# Designing an antibody Fv against an S26 signal peptidase

The target is an S26 family signal peptidase from Actinomycetota.

Target sequence (residues cited without a prefix): MRRMHFKAVELRGDSMAPTYNEGDWLLFIGLPANVKSLLGKVILIQRASGAGSDFLQIKRAIRIDGANIWVEGDNKESSTDSRSWGAISSDEIIGKLLFRYRKGPRR

Starting Fv (heavy chain H: and light chain L:, each numbered sequentially): VH: EVQLVQSGAEVKKPGESLKISCKGSGYDFERGFIGWVRQMPGKGLEWMGMIYPGEGLIYYSEKFKVQVTISADKSISTAYLQWSSLKASDTAMYYCARIFIPGPIDRDYWGQGTLVTVSS VL: DIVMTQTPLSLSVTPGQPASISCRSSQSLLSSDGRNQLHWYLQKPGQSPQLLIYEASNRASGVPDRFSGSGSGTDFTLKISRVEAEDVGVYYCMQLLSSSITFGQGTKVEIK

Co-folded model of the target and the binder:
Amino acid sequence: MRRMHFKAVELRGDSMAPTYNEGDWLLFIGLPANVKSLLGKVILIQRASGAGSDFLQIKRAIRIDGANIWVEGDNKESSTDSRSWGAISSDEIIGKLLFRYRKGPRR
Amino acid sequence: EVQLVQSGAEVKKPGESLKISCKGSGYDFERGFIGWVRQMPGKGLEWMGMIYPGEGLIYYSEKFKVQVTISADKSISTAYLQWSSLKASDTAMYYCARIFIPGPIDRDYWGQGTLVTVSS
Amino acid sequence: DIVMTQTPLSLSVTPGQPASISCRSSQSLLSSDGRNQLHWYLQKPGQSPQLLIYEASNRASGVPDRFSGSGSGTDFTLKISRVEAEDVGVYYCMQLLSSSITFGQGTKVEIK
């Protein structure tokens, strides 16, 4: 039995700029059965070393090899991602972005 | 202005199939959820499920997931609710609604309802 | 599923008097962003449901200020400071915390 979960997240930091900016509210939905469908999509991840919402991160799935997902932020200079940690496990994926439902203030 | 216009009332016999519709206008149909709500005569509101047409994602309540089929045709901005074999207990008013589920809700939009009567 | 329990199920109110409706959820509706995913709807006789209150305490557009919502977590209250004839109908609480959406049983409000 598959139960869908929505996750609304306020984006902190600049790792997805200018595509998504700090203060934007983004809606994510639970992991689809086929991980390969995530290629090129923005995903919500929780790294195994973190706990709770403070360790949730938003990255783009750049390439997928089985259960190994290479992720990068759209703002390459402001993102710590697979270029530093290597590929993540598919078990670290919380969900896939559907849309931004509220823009944050711009500076 | 956002509008949801549902198909007209239906009178059916048990065992017959049925597909009712909900046409959305005044917004980007692909960027919103359309939900279906049942209201049996004299009873409260029951959530049946919803669809996100932009990606074809469909979510059923457990009670309804084997009872009905939810679908959409985004080329005509229309969502559907469908039975393969109606029962008398399917007699109810059916509403479609466009709701924004997480975060601030500016406004919900509801169809006018489709009355389905199933009797021998 | 999150069970939503309304009390009372029926109210008969003299015009101009206050009304209060309680809604309790089987689990907390407070989302990680600090917002309660509890919403109130009114279904007037012969009409589709309409949103009154979103996120426990915010009035939807066009809703008179005699309607107010309060509460957090599992216990929520809708108050009508002075009931008017146009307020008759069935009031529902609804949770939107997850894709497994649920309504309360409804509270019928009548004028006596």
């Amino acid at each position: 039995m598959r139960r869908m979960h929505f996750k609304a997240v306020e984006l902190r930091g600049d790792s997805m700029a200018p595509t998504y900016n700090e203060g934007d509210w983004l809606l994510f939905i639970g992991l689809p059965a086929n991980v390969k469908s995530l290629l090129g999509k923005v995903i919500l991840i929780q790294r195994a070393s973190g706990a709770g919402s403070d360790f949730l991160q938003i990255k783009r799935a750049i390439r997928i090899d089985g259960a190994n997902i290479w992720v990068e932020g759209d703002n390459k200079e402001s993102s710590t991602d697979s270029r530093s940690w290597g590929a993540i496990s598919s078990d670290e994926i919380i969900g896939k972005l559907l849309f931004r439902y509220r823009k944050g203030p711009r500076r | 202005e956002v509008q949801l216009v549902q198909s007209g009332a239906e009178v059916k016999k048990p065992g017959e199939s049925l597909k009712i519709s909900c046409k959305g206008s005044g917004y980007d149909f692909e960027r919103g959820f359309i939900g279906w709500v049942r209201q049996m005569p004299g009873k409260g509101l029951e959530w049946m499920g919803m669809i996100y047409p932009g990606e074809g994602l469909i979510y059923y309540s457990e009670k309804f997931k084997v009872q009905v089929t939810i679908s959409a045709d985004k080329s005509i901005s229309t969502a559907y609710l469908q039975w393969s074999s109606l029962k008398a207990s399917d007699t109810a008013m059916y509403y479609c609604a466009r709701i924004f589920i997480p975060g601030p809700i500016d406004r919900d939009y509801w169809g006018q309802g489709t009355l389905v009567t199933v009797s021998s | 599923d999150i069970v939503m329990t309304q009390t009372p199920l029926s109210l008969s109110v003299t015009p101009g008097q206050p009304a209060s409706i309680s809604c309790r959820s089987s689990q907390s509706l407070l989302s990680s962003d600090g917002r309660n995913q509890l919403h109130w709807y009114l279904q007037k006789p012969g009409q589709s449901p309409q949103l009154l209150i979103y996120e426990a305490s915010n009035r939807a557009s066009g809703v008179p200020d005699r309607f107010s919502g309060s509460g957090s977590g599992t216990d929520f209250t809708l108050k009508i400071s002075r009931v008017e004839a146009e307020d008759v109908g069935v009031y529902y609480c609804m949770q939107l915390l997850s894709s497994s959406i649920t309504f309360g049983q409804g509270t019928k409000v009548e004028i006596k």

All structures and outcomes here are a model's predictions, plausible but untested by experiment.

## Step 1

Problem: How does the starting design respond to H:E55W and H:Y59W, both in CDR-H2?

Solution: It ranks worse, so the start remains the parent sequence. Neither version can be placed reliably on the target, leaving no contacts to explain the difference.

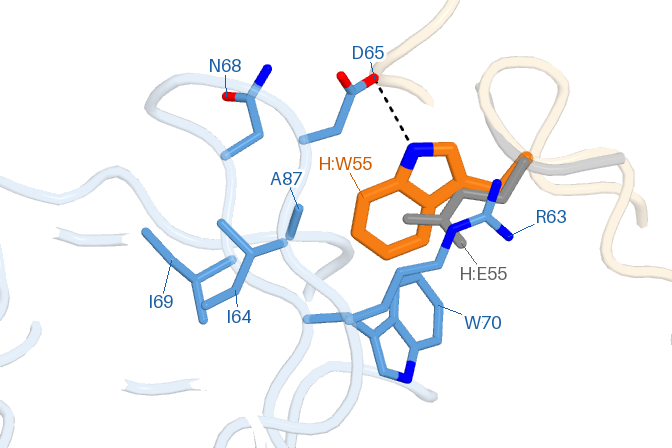
H:E55W is shown with target residues including R63, D65 and W70, with the old side chain gray, the new one orange and the target's residues blue. Each close-up shows one of several predicted models, with close polar atoms joined by dashes; some don't hold up in repeat predictions, and the text doesn't count them.

## Step 2

Problem: What happens when CDR-H2 takes H:Y52N and H:L57D?

Solution: The pair is predicted to improve binding and is carried forward. A defined pose appears: H:N52 hydrogen-bonds to the backbone of L98 and rests against F99, while H:D57 forms a salt bridge with K96. Polar groups plausibly suit this strand's accessible backbone and positive charge, though neither change is tested alone.

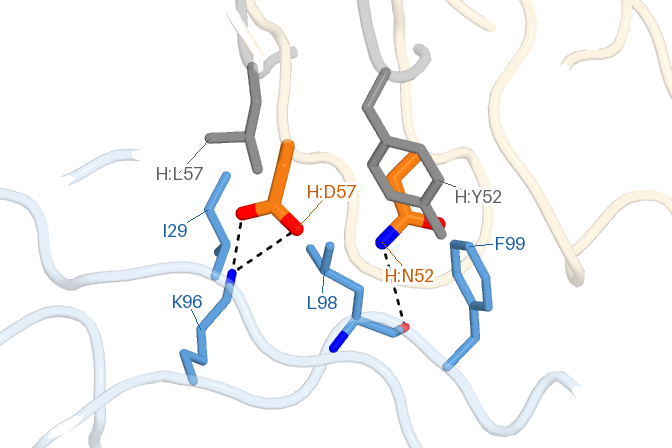
H:Y52N and H:L57D appear with target I29, K96, L98 and F99.

## Step 3

Problem: Does H:R31K, which keeps the charge in CDR-H1, matter?

Solution: It ranks worse and is dropped. H:R31 hydrogen-bonds to the backbone of R100 despite their like charges, whereas lysine leaves the pose uncertain. Positive charge alone apparently cannot replace arginine's shape and reach.

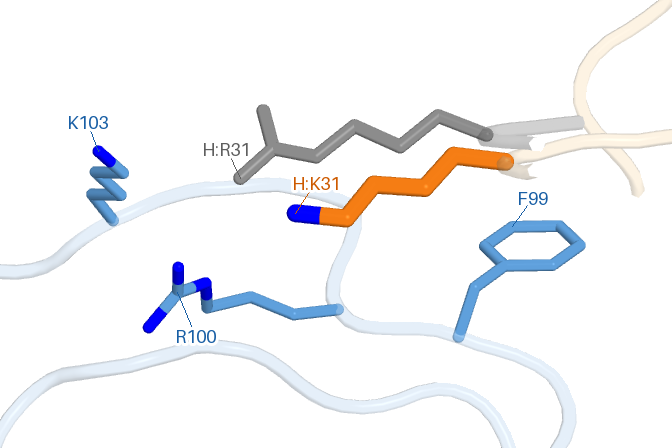
H:R31K is drawn with target F99, R100 and K103.

## Step 4

Problem: What does H:G32V do in CDR-H1?

Solution: It is predicted to impair binding severely and is discarded. The glycine only grazes F99, and valine yields no reliable pose. There may be no room for a side chain, or the loop may need glycine's flexibility.

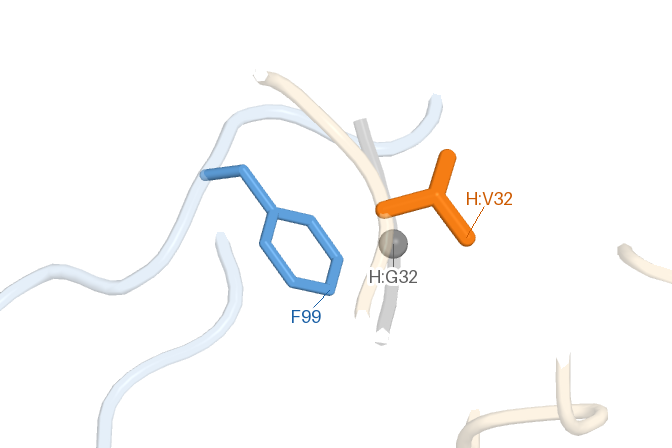
H:G32V is shown beside target F99.

## Step 5

Problem: How does H:G32D fare alongside H:I105Q in CDR-H3?

Solution: The variant ranks worse, and the parent sequence stays. The pose again becomes uncertain. Since H:I105 has no consistent target contact, losing the glycine beside F99 is the likelier cause.

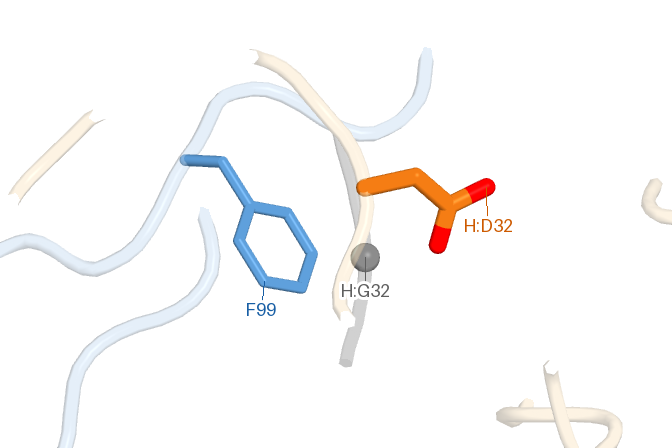
H:G32D is shown beside target F99.

## Step 6

Problem: What follows from L:S99V in CDR-L3?

Solution: The variant is predicted to bind better and becomes the parent sequence. Serine only brushes M4, F6 and I29, whereas valine packs against them and makes a main-chain hydrogen bond with M4. Covering this hydrophobic patch seems to outweigh losing the bond between H:R31 and R100.

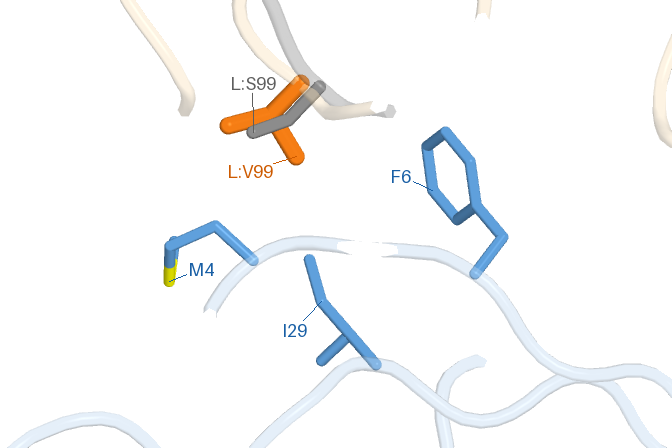
L:S99V appears with target M4, F6 and I29.

## Step 7

Problem: What comes of combining H:F33L in CDR-H1, L:S32D in CDR-L1 and L:L97Q in CDR-L3?

Solution: The combination ranks better and is kept. In a shifted pose, H:L33 retains F6 and L98 but releases F99, while H:R31 settles against F99 and Y101. L:Q97 trades H5 for packing on R3 and a main-chain bond with M4. L:D32 newly grazes R3. No single change can take the credit.

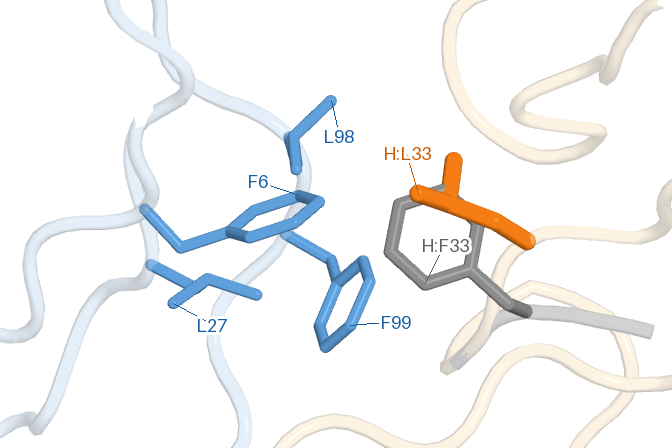
H:F33L is drawn with target F6, L27, L98 and F99.

## Step 8

Problem: How do H:E55Y and the reversion L:Q97L compare with the parent sequence?

Solution: They rank far worse and are rejected. H:Y55 lies against K41 and K96 but cannot replace glutamate's salt bridge to K41. The pose moves, L:L97 returns to H5, and H:N52 loses its bond to L98. Removing an acid beside lysines is a plausible cause.

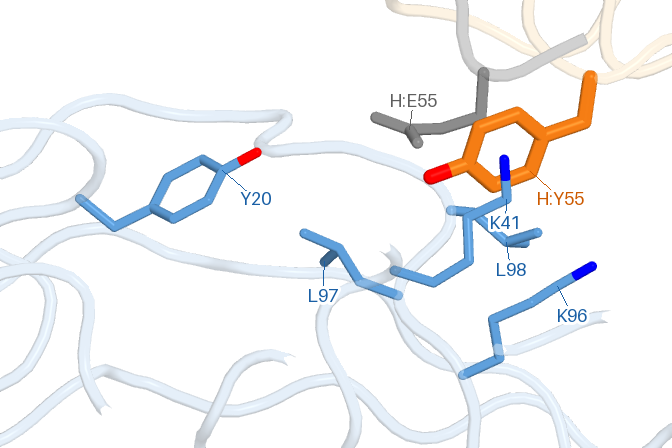
H:E55Y appears with target residues including Y20, K41 and K96.

## Step 9

Problem: What if L:Q97L comes with H:E55D and, in CDR-H1, H:E30T?

Solution: Predicted binding is about the same, and the parent sequence stays. H:D55 preserves the K41 salt bridge, L:L97 keeps glutamine's contacts, and H:T30 skims F99 as glutamate does. This points toward the tyrosine as the trouble in step 8.

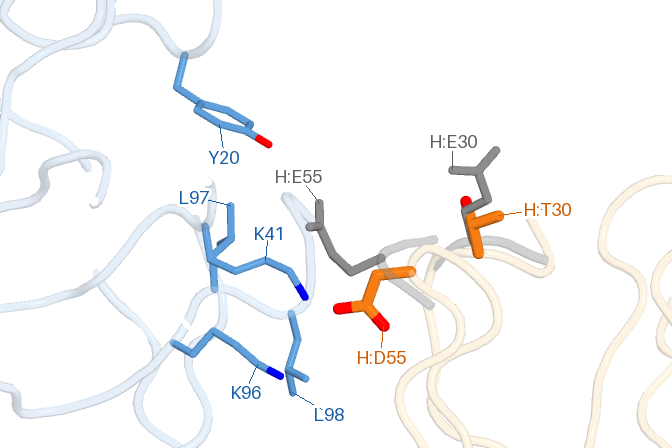
H:E55D and H:E30T appear with target residues including K41, K96 and L98.

## Step 10

Problem: What is the effect of H:R107L in CDR-H3 with L:Q97L and L:S98V in CDR-L3?

Solution: The variant is predicted to bind far worse and is dropped. It has no dependable pose. H:R107 has no lasting target contact and L:S98 only brushes M4, so the contacts do not explain the loss.

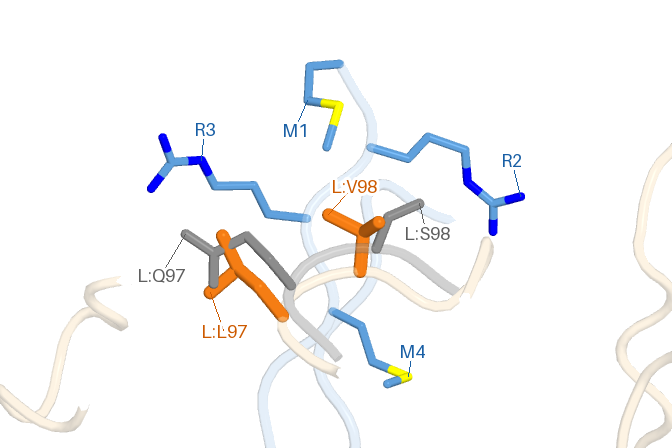
L:Q97L and L:S98V are drawn with target M1, R2, R3 and M4.

## Step 11

Problem: How does H:R31K fare with H:G103A in CDR-H3?

Solution: The pair ranks worse and is set aside. Arginine's packing on F99 and Y101 and its bond to the Y101 backbone give way to glancing contacts, while H:A103 only just reaches Y101. As in step 3, lysine seems a poor substitute.

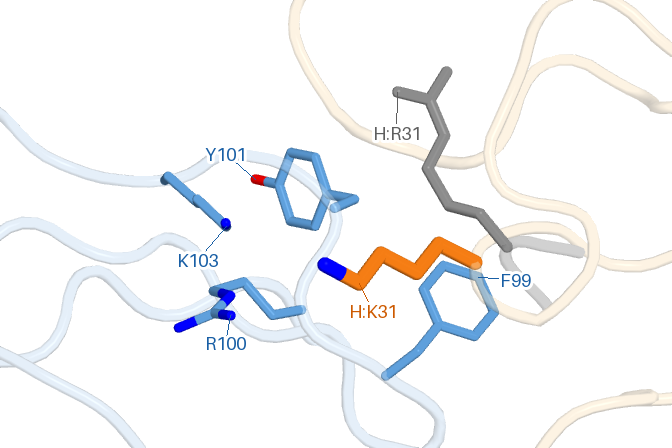
H:R31K appears with target F99, R100, Y101 and K103.

## Step 12

Problem: What do H:I105E and L:S98V do together?

Solution: They are predicted to impair binding and are not kept. H:E105 gains a salt bridge with R102 and L:V98 packs against R3, but the pose shifts and H:P104 leaves L27. The contacts offer no clear cause, and a new salt bridge guarantees no gain.

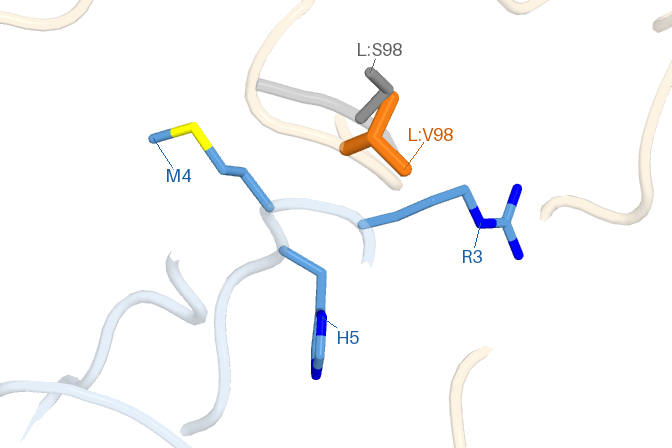
L:S98V is shown with target R3, M4 and H5.

## Step 13

Problem: What does L:L96W do in CDR-L3?

Solution: It ranks far worse, so leucine stays. Leucine hardly meets M4, whereas tryptophan packs against F6. That added contact does not explain the result, though the bulky ring may strain neighbouring loops.

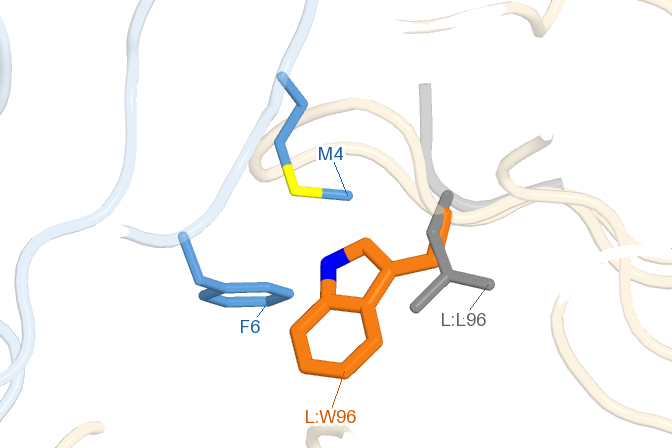
L:L96W is drawn with target M4 and F6.

## Step 14

Problem: How does the parent sequence respond to H:G32W?

Solution: The variant is predicted to bind far worse and is discarded. Glycine's light touch on F99 gives way to an undefined pose. Valine and aspartate behave similarly, suggesting that this site needs glycine's small size or backbone freedom.

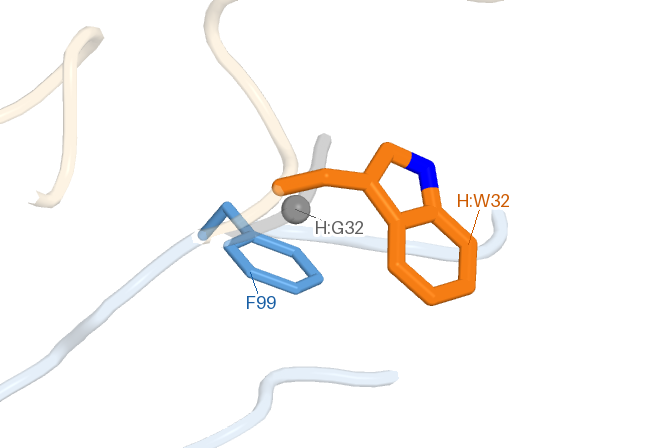
H:G32W is shown beside target F99.

## Step 15

Problem: What results from the charge reversal H:R31E with L:I101L in CDR-L3?

Solution: The pair ranks worse and is dropped. H:E31 forms a salt bridge with R100 but gives up F99 and Y101, and L:L101 loses isoleucine's contact with M4. In the shifted pose, the lost packing may outweigh the new charge pair.

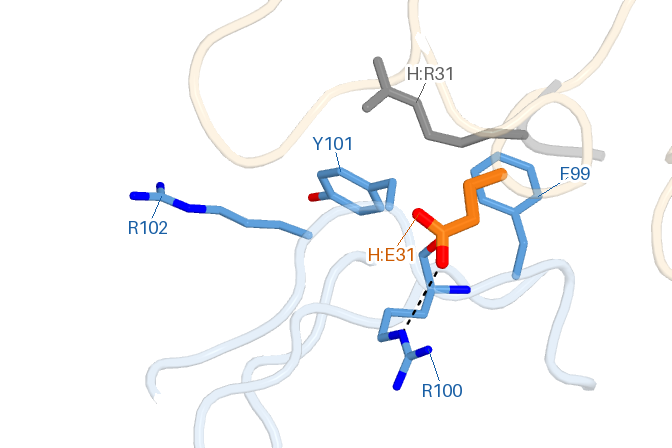
H:R31E appears with target F99, R100, Y101 and R102.

## Step 16

Problem: What about H:E30L with L:S28G in CDR-L1 and L:S98G?

Solution: The ranking is essentially unchanged, and the parent sequence stays. H:L30 still only skims F99, L:G28 grazes R3, and L:G98 adds a main-chain bond with M4. These side chains appear to contribute little in this pose.

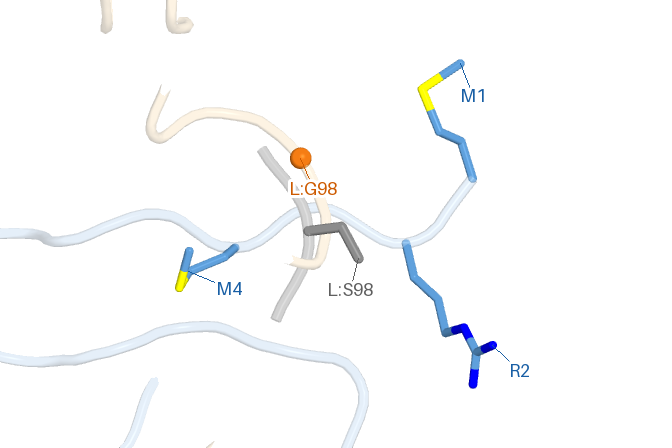
L:S98G is drawn with target M1, R2 and M4.

## Step 17

Problem: How do H:R31K, H:N52Y and L:V99T fare together?

Solution: They rank worse and are rejected. As the pose shifts, H:Y52 keeps the bond to L98, and L:T99 bonds to the M4 backbone and adds packing on H5, F6 and I29. H:K31 retains F99 but loses Y101. Earlier steps make lysine the suspect, though it is not isolated here.

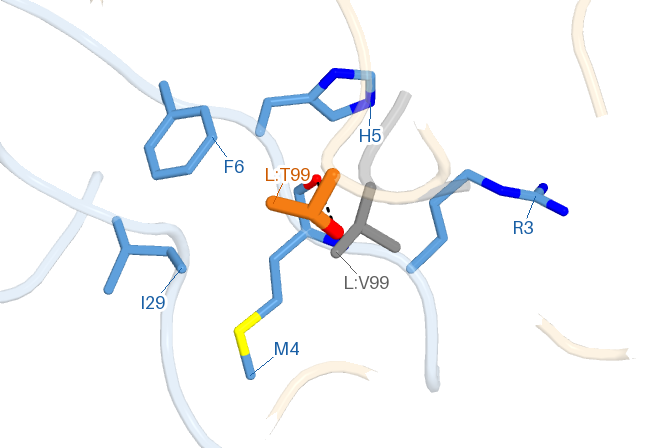
L:V99T appears with target residues including M4, H5, F6 and I29.

## Step 18

Problem: What happens when L:V99T is paired with H:R31I?

Solution: The pair is predicted to improve binding and is kept. H:I31 packs against Y101 and K103, while L:T99 leaves M4 and only brushes I29 and L98. In the shifted pose, H:D28 pairs with K103, H:E30 pairs with R100, and H:G32 makes a main-chain bond with R100, although H:E55 loses its K41 salt bridge. Removing a positive charge while keeping nonpolar bulk may let CDR-H1 settle against this basic stretch, but neither change is tested alone.

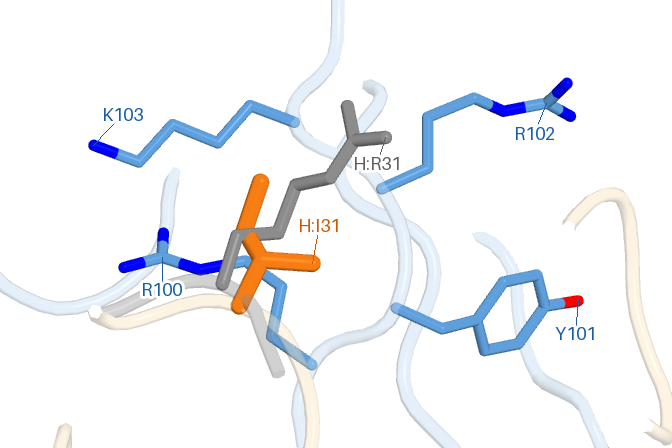
H:R31I is shown with target R100, Y101, R102 and K103.

## What this target wants from a binder

Step 18 gives the best design, which ranks far better than the start and has a confidently predicted interface. It carries H:R31I, H:F33L, H:Y52N, H:L57D, L:S32D, L:L97Q and L:S99T.

Final sequence: VH: EVQLVQSGAEVKKPGESLKISCKGSGYDFEIGLIGWVRQMPGKGLEWMGMINPGEGDIYYSEKFKVQVTISADKSISTAYLQWSSLKASDTAMYYCARIFIPGPIDRDYWGQGTLVTVSS VL: DIVMTQTPLSLSVTPGQPASISCRSSQSLLSDDGRNQLHWYLQKPGQSPQLLIYEASNRASGVPDRFSGSGSGTDFTLKISRVEAEDVGVYYCMQLQSTSITFGQGTKVEIK

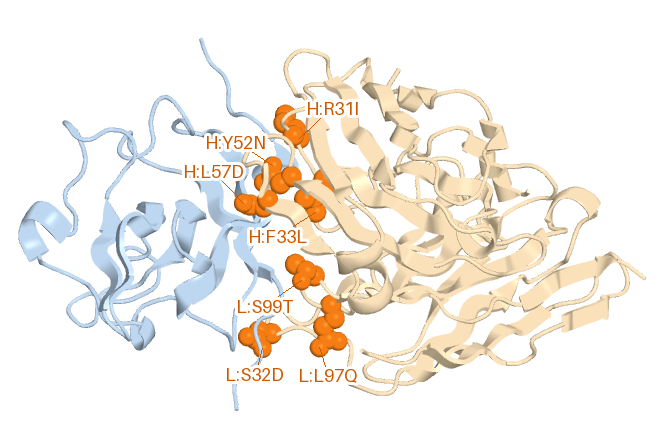
The final complex shows the target in pale blue and the binder in pale orange, with side chains that differ from the start as orange spheres.

The predictions favor heavy-chain loops that follow the target from K96 to K103 and meet its positive charges with acids. H:D28 pairs with K103, H:E30 with R100, H:D57 with K41 and K96, and H:E55 with R60, while also hydrogen-bonding to Y20. H:G32 and H:N52 bond to the strand's backbone, and H:Y59 bonds to K96.

They also favor moderately sized nonpolar side chains along that strand: H:L33 on L98 and F99, and H:I31 and H:P104 on Y101. The light chain adds L:Q37 against F6 and L:Q97 against H5.

The predictions argue against replacing H:G32, placing lysine at H:31 or placing tryptophan at L:96. On the weaker evidence of combined changes, they also disfavor an aromatic ring at H:55 and valine at L:98.